User: The target is a DNA-binding protein from Microbacteriaceae: MSTQALFTLREIAEQLSIPYEVVRDNVYAGRWPHSKFSERTRRMSAEDVERVRAMTHHEPSDPTRSEAHQRTKRMRELLRAV
The starting antibody Fv, numbered sequentially along each chain: VH: QVQLQESGPGLVKPSETLSLTCTVSGGSVNSRSHSWGWIRQPPGKGLEWIGSILAREYIYYNPSLKSRVTISVDTSKNQFSLKMNSMTAADTAVYYCARVDHFLGDDDDGDDSYAWLYWGQGTLVTVSS VL: QSALTQPPSVSGAPGQRVAISCTGSSANSDDSDYVHWYQQLPRTAPKLLIYGGSKRPSGVPDRFSGSQSGTSASLVITGLQPEDEADYFCQSYDHSESRYVFGTGTKVTVL

The predicted pose of the binder on its target:
Amino acid sequence: MSTQALFTLREIAEQLSIPYEVVRDNVYAGRWPHSKFSERTRRMSAEDVERVRAMTHHEPSDPTRSEAHQRTKRMRELLRAV
Amino acid sequence: QVQLQESGPGLVKPSETLSLTCTVSGGSVNSRSHSWGWIRQPPGKGLEWIGSILAREYIYYNPSLKSRVTISVDTSKNQFSLKMNSMTAADTAVYYCARVDHFLGDDDDGDDSYAWLYWGQGTLVTVSS
Amino acid sequence: QSALTQPPSVSGAPGQRVAISCTGSSANSDDSDYVHWYQQLPRTAPKLLIYGGSKRPSGVPDRFSGSQSGTSASLVITGLQPEDEADYFCQSYDHSESRYVFGTGTKVTVL
Repeated sequence: MSTQALFTLREIAEQLSIPYEVVRDNVYAGRWPHSKFSERTRRMSAEDVERVRAMTHHEPSDPTRSEAHQRTKRMRELLRAV
Repeated sequence: QVQLQESGPGLVKPSETLSLTCTVSGGSVNSRSHSWGWIRQPPGKGLEWIGSILAREYIYYNPSLKSRVTISVDTSKNQFSLKMNSMTAADTAVYYCARVDHFLGDDDDGDDSYAWLYWGQGTLVTVSS
Repeated sequence: QSALTQPPSVSGAPGQRVAISCTGSSANSDDSDYVHWYQQLPRTAPKLLIYGGSKRPSGVPDRFSGSQSGTSASLVITGLQPEDEADYFCQSYDHSESRYVFGTGTKVTVL
């Protein structure tokens, strides 16, 4: 019963604020999940976009590694050294 | 109307570096909607894409040339440039700068495409001792 | 290492029809982009002639037509004119390497 709206690659580029060519290359090269309707008609769902956001998410380096040499933290940190 | 003009030396010695500049008028090299690139053509032969820069951030090179090519942008002069190291006689060609434009797909048809719409006049570069 | 294959030359008399094929390597077959066509008059820069496989930019006469199926494309010139004597190049795109790929070129001779 669930239906999922499909977006054009132009709409996806707007949603992600990146150039259309970057979206198209990643879709057509098979690097990003999508729905293929023909050789030259590809669409993406909101779920596909969330998968891309997860795939491209970068965890920042642990800033406390550099700050550990500087003795004091202004912000509370509960993390283990990484 | 967008116009592109190549400038640089017409003669380069073997093993030296080619440096070419493309001056853009009627448009901005800082555009986030276009790619700017270099394409060469040896005399009497076909076209070879050298490299391009998309949205002033994404730089792509022909894999066969990547090790010796650098493309850069000077937004203050509205120019983009090609630097190609270690030139040989095989690099003798007409060098074109050009702009890629997007072409919207039809409503019911395929995704948008992009092609080389605006070209400079070309500049012959001869590699000779 | 792929270039699109085109015949080296074709010829025709004024008013006749000529066709130029453009075929890709198997490396591009599954995800081929649109094929574009360029006309290059002697000692001039290429000019976009056909985009998106079959569409004409403003100013290109309708005697030029393009078609595309799978990894093959064709440019047809009907009513051949002396000014059509030029080199013609097809072009595709490789999304995996963000690379533009040109055809080997076809010289059209008007007899």

Expert: All structures and binding outcomes here are computed predictions rather than measurements.

User: Does heavy p.Ser113Pro with light p.Tyr93Leu enhance binding?

Expert: No, predicted binding falls sharply. Light Tyr93 packs against and hydrogen-bonds to target Asp25, while heavy Ser113 grazes target Arg24. The mutant has no reliable pose. Leucine cannot make that hydrogen bond, which may matter, but neither mutation is tested alone.

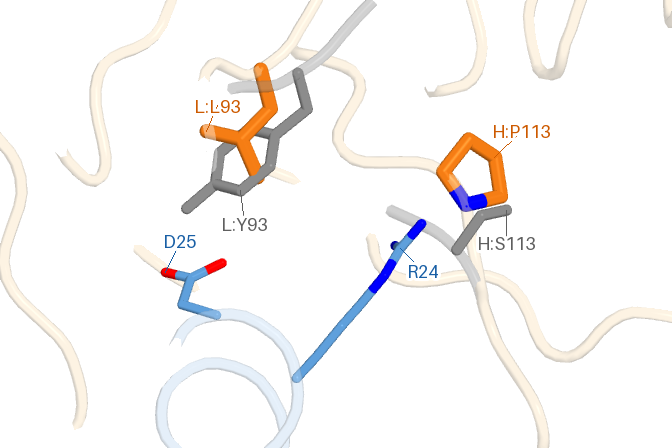
Light p.Tyr93Leu and heavy p.Ser113Pro near target Arg24 and Asp25, with old side chains gray, new ones orange and target residues blue. These views use one predicted model apiece and draw its polar contacts as dashes; some don't hold up in repeat predictions, and the text doesn't count them.

User: Does heavy p.Asp111Trp with light p.Ser32Thr hurt binding?

Expert: Yes, badly, in the prediction. Heavy Asp111, in CDR-H3, salt-bridges target Arg43, hydrogen-bonds to Tyr28 and the backbone of Arg40 and Arg42, and packs against Leu9 and Thr41. Light Ser32 only brushes target Glu39 and Arg40. No dependable pose emerges, perhaps because bulky, uncharged tryptophan disrupts that polar network.

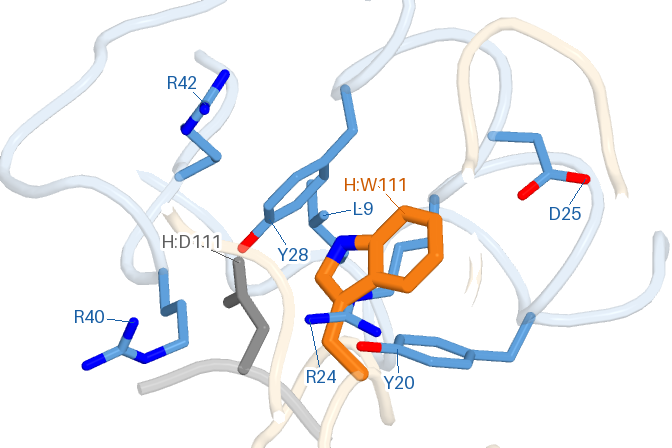
Heavy p.Asp111Trp overlaid on the baseline pose, near target Tyr28, Arg40 and Arg42.

User: How would binding shift with heavy p.Tyr114Gln and light p.Tyr34Asp?

Expert: It is predicted to weaken. Heavy Tyr114 lies against target Tyr20, Glu21 and Arg24 and hydrogen-bonds to Asp25; glutamine keeps only the Arg24 packing and a hydrogen bond to Glu21. Light Asp34 adds a salt bridge to target Arg40, but heavy Asp111 loses its backbone bond there. The lost contacts seemingly outweigh the gains.

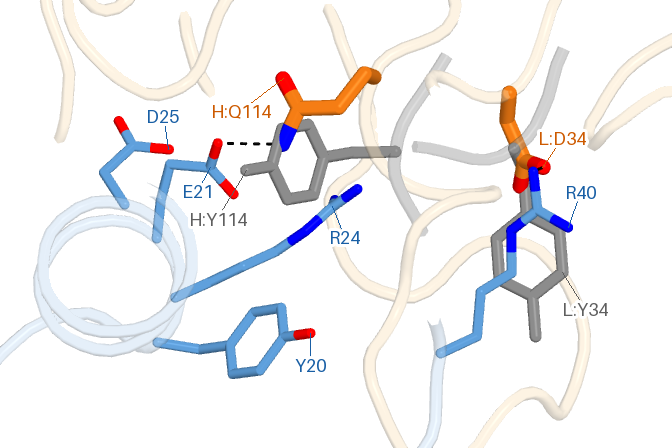
Heavy p.Tyr114Gln and light p.Tyr34Asp near target Tyr20, Glu21, Arg24, Asp25 and Arg40.

User: How's binding affected by heavy p.Asp111Phe with light p.Ser96Trp?

Expert: Very negatively, by prediction, leaving the pose uncertain. Phenylalanine cannot form heavy Asp111's salt bridge, and tryptophan adds bulk where light Ser96 skims target Ala29 and Arg31. Either could contribute.

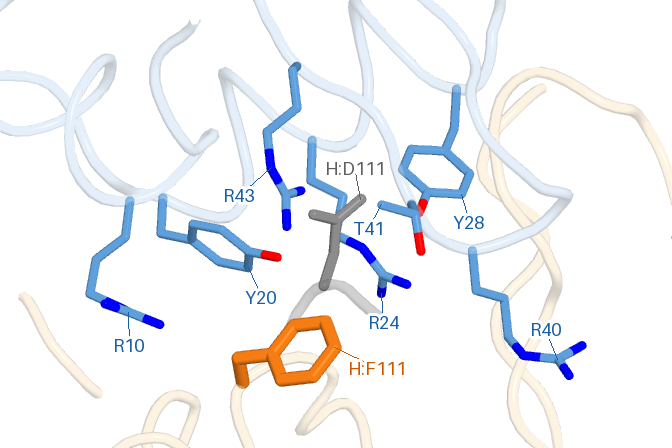
Heavy p.Asp111Phe overlaid on the baseline pose, near target Tyr28, Arg40 and Arg43.

User: Indicate whether heavy p.Gly110Arg with heavy p.Asp112Gln raises, lowers or preserves binding.

Expert: It lowers predicted binding. Heavy Asp112 salt-bridges target Arg10 and bonds through its backbone to Tyr20 and Arg24; glutamine retains only a hydrogen bond to Arg10. Heavy Arg110 presses against target Arg40, which glycine hardly reaches, and heavy Asp111 loses target Leu9 and Tyr28. A more positive loop probably suits this arginine-rich surface poorly.

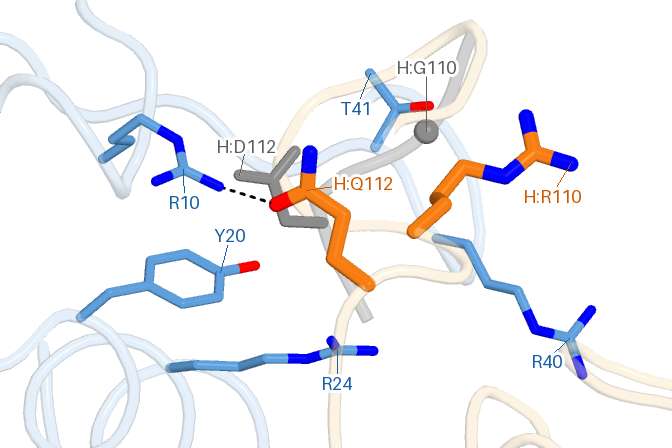
Heavy p.Asp112Gln and p.Gly110Arg near target Arg10, Tyr20, Arg24 and Arg40.

User: Does heavy p.Leu54Phe with heavy p.Asp109Gln enhance binding?

Expert: No, modelled binding drops steeply, without a trustworthy pose. Heavy Leu54, in CDR-H2, rests on target Pro19 and Glu21, where a ring may fit badly. Heavy Asp109 has only glancing contact with target Thr41 and Arg43.

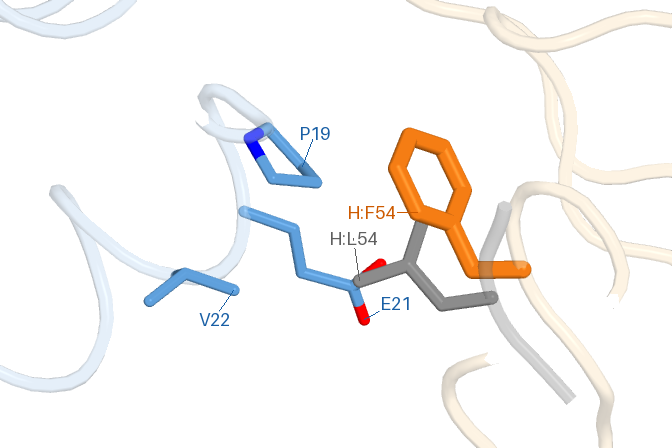
Heavy p.Leu54Phe near target Pro19, Glu21 and Val22.

User: Does light p.Tyr34Lys with light p.Ser98Thr hurt binding?

Expert: Yes, it is predicted to hurt severely, and the pose is unresolved. Light Tyr34 leans on target Arg40, which could repel lysine. Light Ser98 hydrogen-bonds to target Asp25, and threonine's extra methyl might interfere.

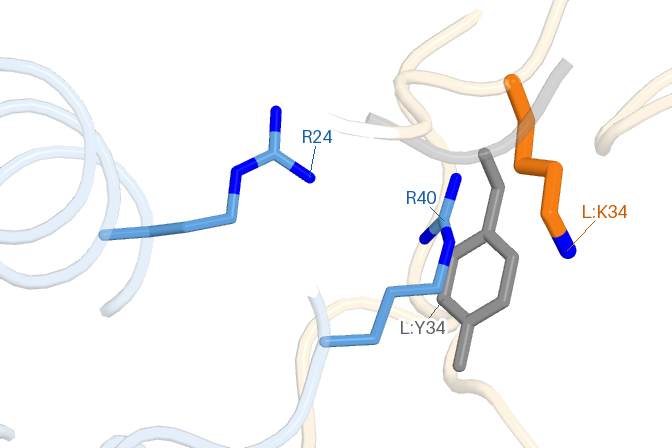
Light p.Tyr34Lys near target Arg24 and Arg40.

User: How would binding shift with heavy p.Leu104Tyr and light p.Ser32Asn?

Expert: It would likely weaken, the prediction says. Both original residues scarcely meet the target. Heavy Tyr104 now packs against target Arg10, light Asn32 makes a backbone hydrogen bond to target Arg40, and light Asp30 salt-bridges target Lys36. These gains don't explain the decline.

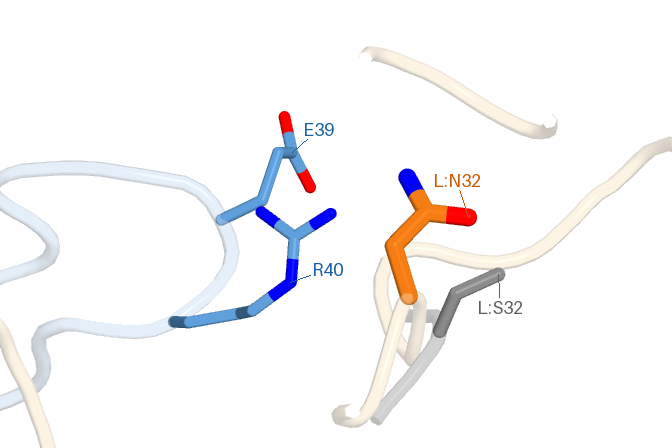
Light p.Ser32Asn near target Glu39 and Arg40, with the baseline overlaid on the mutant's pose.

User: How's binding affected by heavy p.Tyr114His with light p.Ser96Asn?

Expert: The predicted effect is strongly negative, with no settled pose. Histidine may be too short to reproduce heavy Tyr114's packing and its bond to target Asp25, though the change at peripheral light Ser96 could also contribute.

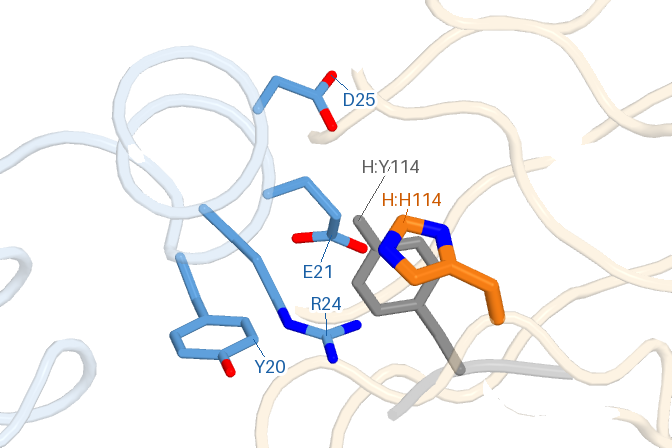
Heavy p.Tyr114His overlaid on the baseline pose, near target Tyr20, Glu21, Arg24 and Asp25.

User: Does heavy p.Leu54Phe with light p.Ser96Arg raise, lower or preserve binding?

Expert: It lowers computed binding, and the pose is again doubtful. A second decline with heavy Phe54 suggests a poor fit against target Pro19, but light Arg96 also puts positive charge near target Arg31.

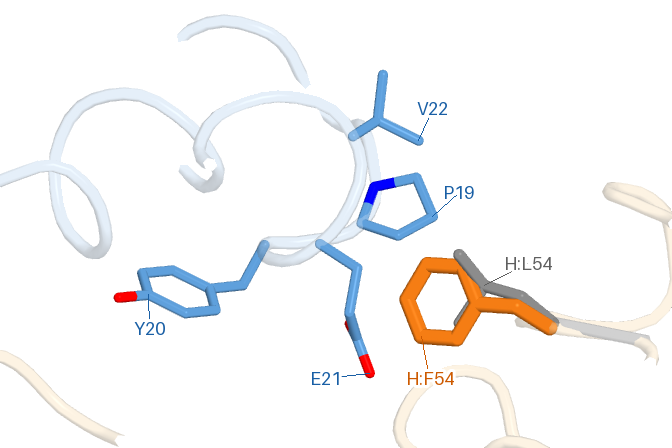
Heavy p.Leu54Phe overlaid on the baseline pose, near target Pro19, Tyr20, Glu21 and Val22.

User: Does heavy p.Tyr58His with light p.Ser29Asn enhance binding?

Expert: No, expected binding is far weaker, with no credible pose. Heavy Tyr58 covers target Pro19 and Val22, a nonpolar patch that may disfavor the smaller, more polar histidine. Light Ser29 has no stable target contact to lose.

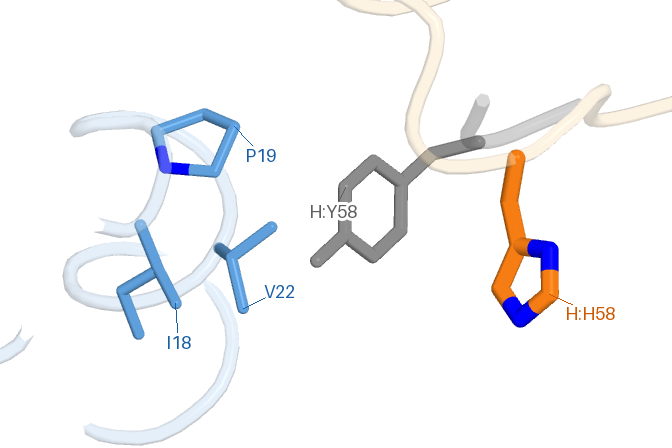
Heavy p.Tyr58His overlaid on the baseline pose, near target Ile18, Pro19 and Val22.

User: Does heavy p.Leu54Val with light p.Ser32Tyr hurt binding?

Expert: Yes, greatly, according to the prediction, which finds no firm pose. Valine may fall short of target Pro19 and Glu21, while tyrosine could crowd the space light Ser32 occupies beside target Glu39 and Arg40.

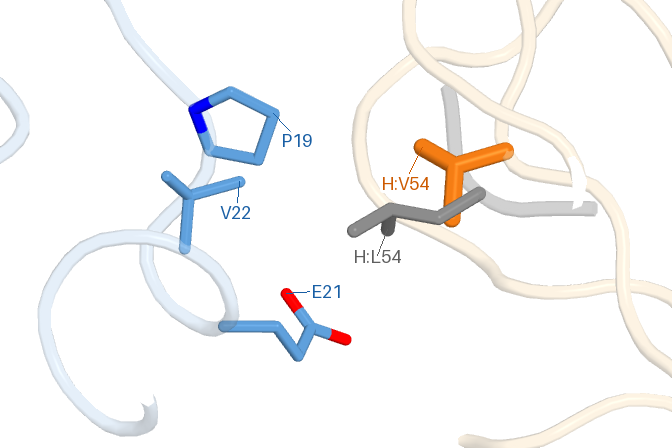
Heavy p.Leu54Val overlaid on the baseline pose, near target Pro19, Glu21 and Val22.

User: How would binding shift with heavy p.Leu104Trp and heavy p.Asp111Phe?

Expert: Predicted binding stays about level, so the baseline stands. Heavy Phe111 trades aspartate's network for packing on target Arg24 and Tyr28, and heavy Asp112 loses its bridge to target Arg10. However, heavy Trp104 gains packing on target Arg10 and Tyr20, and heavy Asp109 takes over the bonds to target Arg42 and Arg43. This apparent compensation suggests heavy Asp111 is replaceable in some settings.

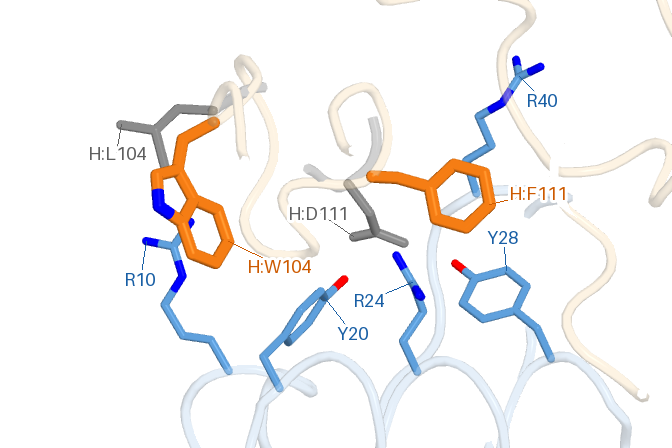
Heavy p.Asp111Phe and p.Leu104Trp near target Arg10, Tyr20, Arg24 and Tyr28, with the baseline overlaid on the mutant's pose.

User: How's binding affected by heavy p.Tyr58Phe with heavy p.Asp109Tyr?

Expert: Positively, in the prediction, and this mutant becomes the baseline. Heavy Phe58 still covers target Pro19 and Val22, so the hydroxyl seems dispensable. Heavy Tyr109 turns a glancing contact into a backbone hydrogen bond to target Arg43. Heavy His102 also gains a hydrogen bond to target Arg10, and light Asp30 a salt bridge to target Lys36. Neither mutation can be credited alone.

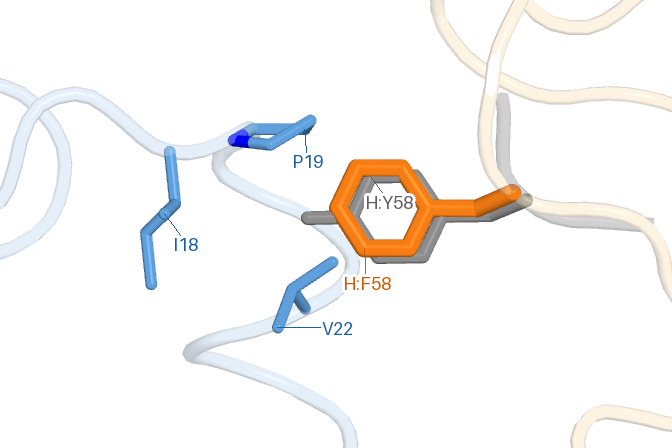
Heavy p.Tyr58Phe near target Ile18, Pro19 and Val22.

User: Indicate whether heavy p.Leu104Pro with light p.Tyr93Lys raises, lowers or preserves binding.

Expert: It raises predicted binding, and both mutations join the baseline. Light Lys93 replaces tyrosine's hydrogen bond and packing at target Asp25 with a salt bridge, plausibly a better match for an acid. Heavy position 104 makes no lasting target contact before or after, though proline might stiffen the loop. Heavy Ser35 gains a hydrogen bond to target Glu21, while the bridge to target Lys36 and some packing on Tyr20 and Tyr28 disappear.

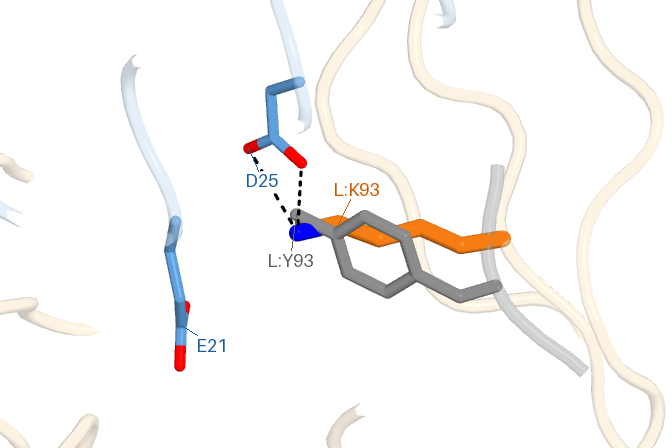
Light p.Tyr93Lys near target Glu21 and Asp25.

User: Does heavy p.His102Val with heavy p.Ser113Pro enhance binding?

Expert: Yes, modelled binding improves, and both are carried forward. Heavy Val102 gives up histidine's hydrogen bonds to target Arg10 and Glu21, and packs against Arg10 and Tyr20. Target Glu21 gains a salt bridge from light Lys93 and a hydrogen bond from light Tyr100, perhaps offsetting heavy Tyr114's lost bond to target Asp25. Heavy Pro113, like serine, just grazes target Arg24. Its tolerance here points toward light Leu93 as the first mutant's problem, although the background differs.

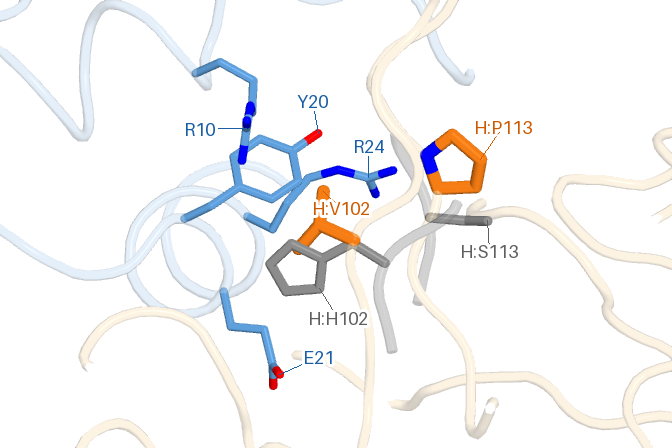
Heavy p.His102Val and p.Ser113Pro near target Arg10, Tyr20, Glu21 and Arg24.

User: Does heavy p.Asp111Ser with light p.Tyr100Phe hurt binding?

Expert: Yes, predicted binding suffers greatly, and no convincing pose remains. Serine lacks the charge for heavy Asp111's bridge to target Arg43, and phenylalanine lacks the hydroxyl that light Tyr100 offers target Glu21. Either loss could matter.

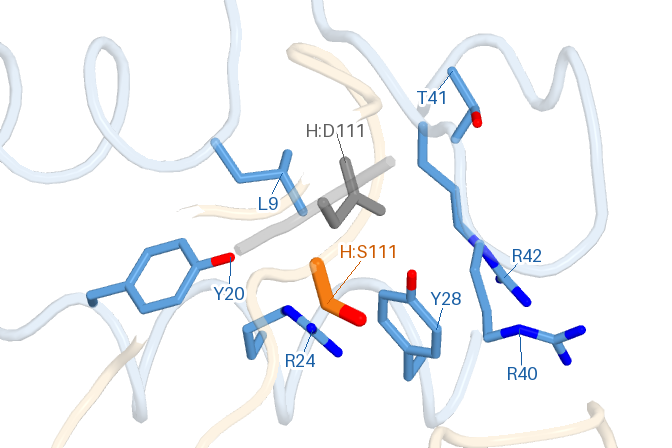
Heavy p.Asp111Ser overlaid on the baseline pose, near target Leu9, Tyr28, Arg40 and Arg42.

User: Which design comes out best, and what does this target want?

Expert: The best carries heavy p.Tyr58Phe, p.His102Val, p.Leu104Pro, p.Asp109Tyr and p.Ser113Pro, plus light p.Tyr93Lys. It is predicted to bind far better than the start, with a confidently modelled interface: VH: QVQLQESGPGLVKPSETLSLTCTVSGGSVNSRSHSWGWIRQPPGKGLEWIGSILAREFIYYNPSLKSRVTISVDTSKNQFSLKMNSMTAADTAVYYCARVDVFPGDDDYGDDPYAWLYWGQGTLVTVSS VL: QSALTQPPSVSGAPGQRVAISCTGSSANSDDSDYVHWYQQLPRTAPKLLIYGGSKRPSGVPDRFSGSQSGTSASLVITGLQPEDEADYFCQSKDHSESRYVFGTGTKVTVL

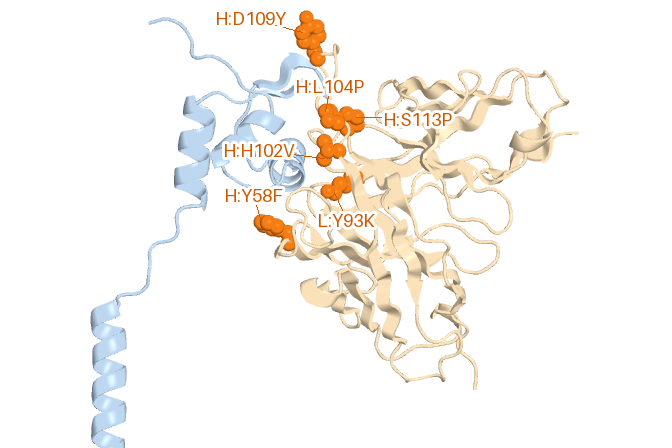
The final complex, with the target pale blue, the binder pale orange and side chains differing from the start as orange spheres.

The predictions favor acids facing the target's arginines: heavy Asp111 at Arg43, heavy Asp112 at Arg10 and light Asp33 at Arg24. For target Glu21 and Asp25, they favor positive light Lys93, supported by hydroxyls from heavy Ser35, light Ser98 and light Tyr100. Nonpolar packing suits the rest: heavy Leu54 and Phe58 around target Pro19 and Val22, heavy Val102 against target Tyr20, and the rings of heavy Tyr114 and light Tyr34 against target Arg24 and Arg40, respectively.

They disfavor positive charge near target Arg40, resizing heavy Leu54, smaller polar residues at heavy 58 or 114, and removing the acids at heavy 111 or 112 without compensation. Because every mutant pairs two mutations, each single-position preference remains an inference.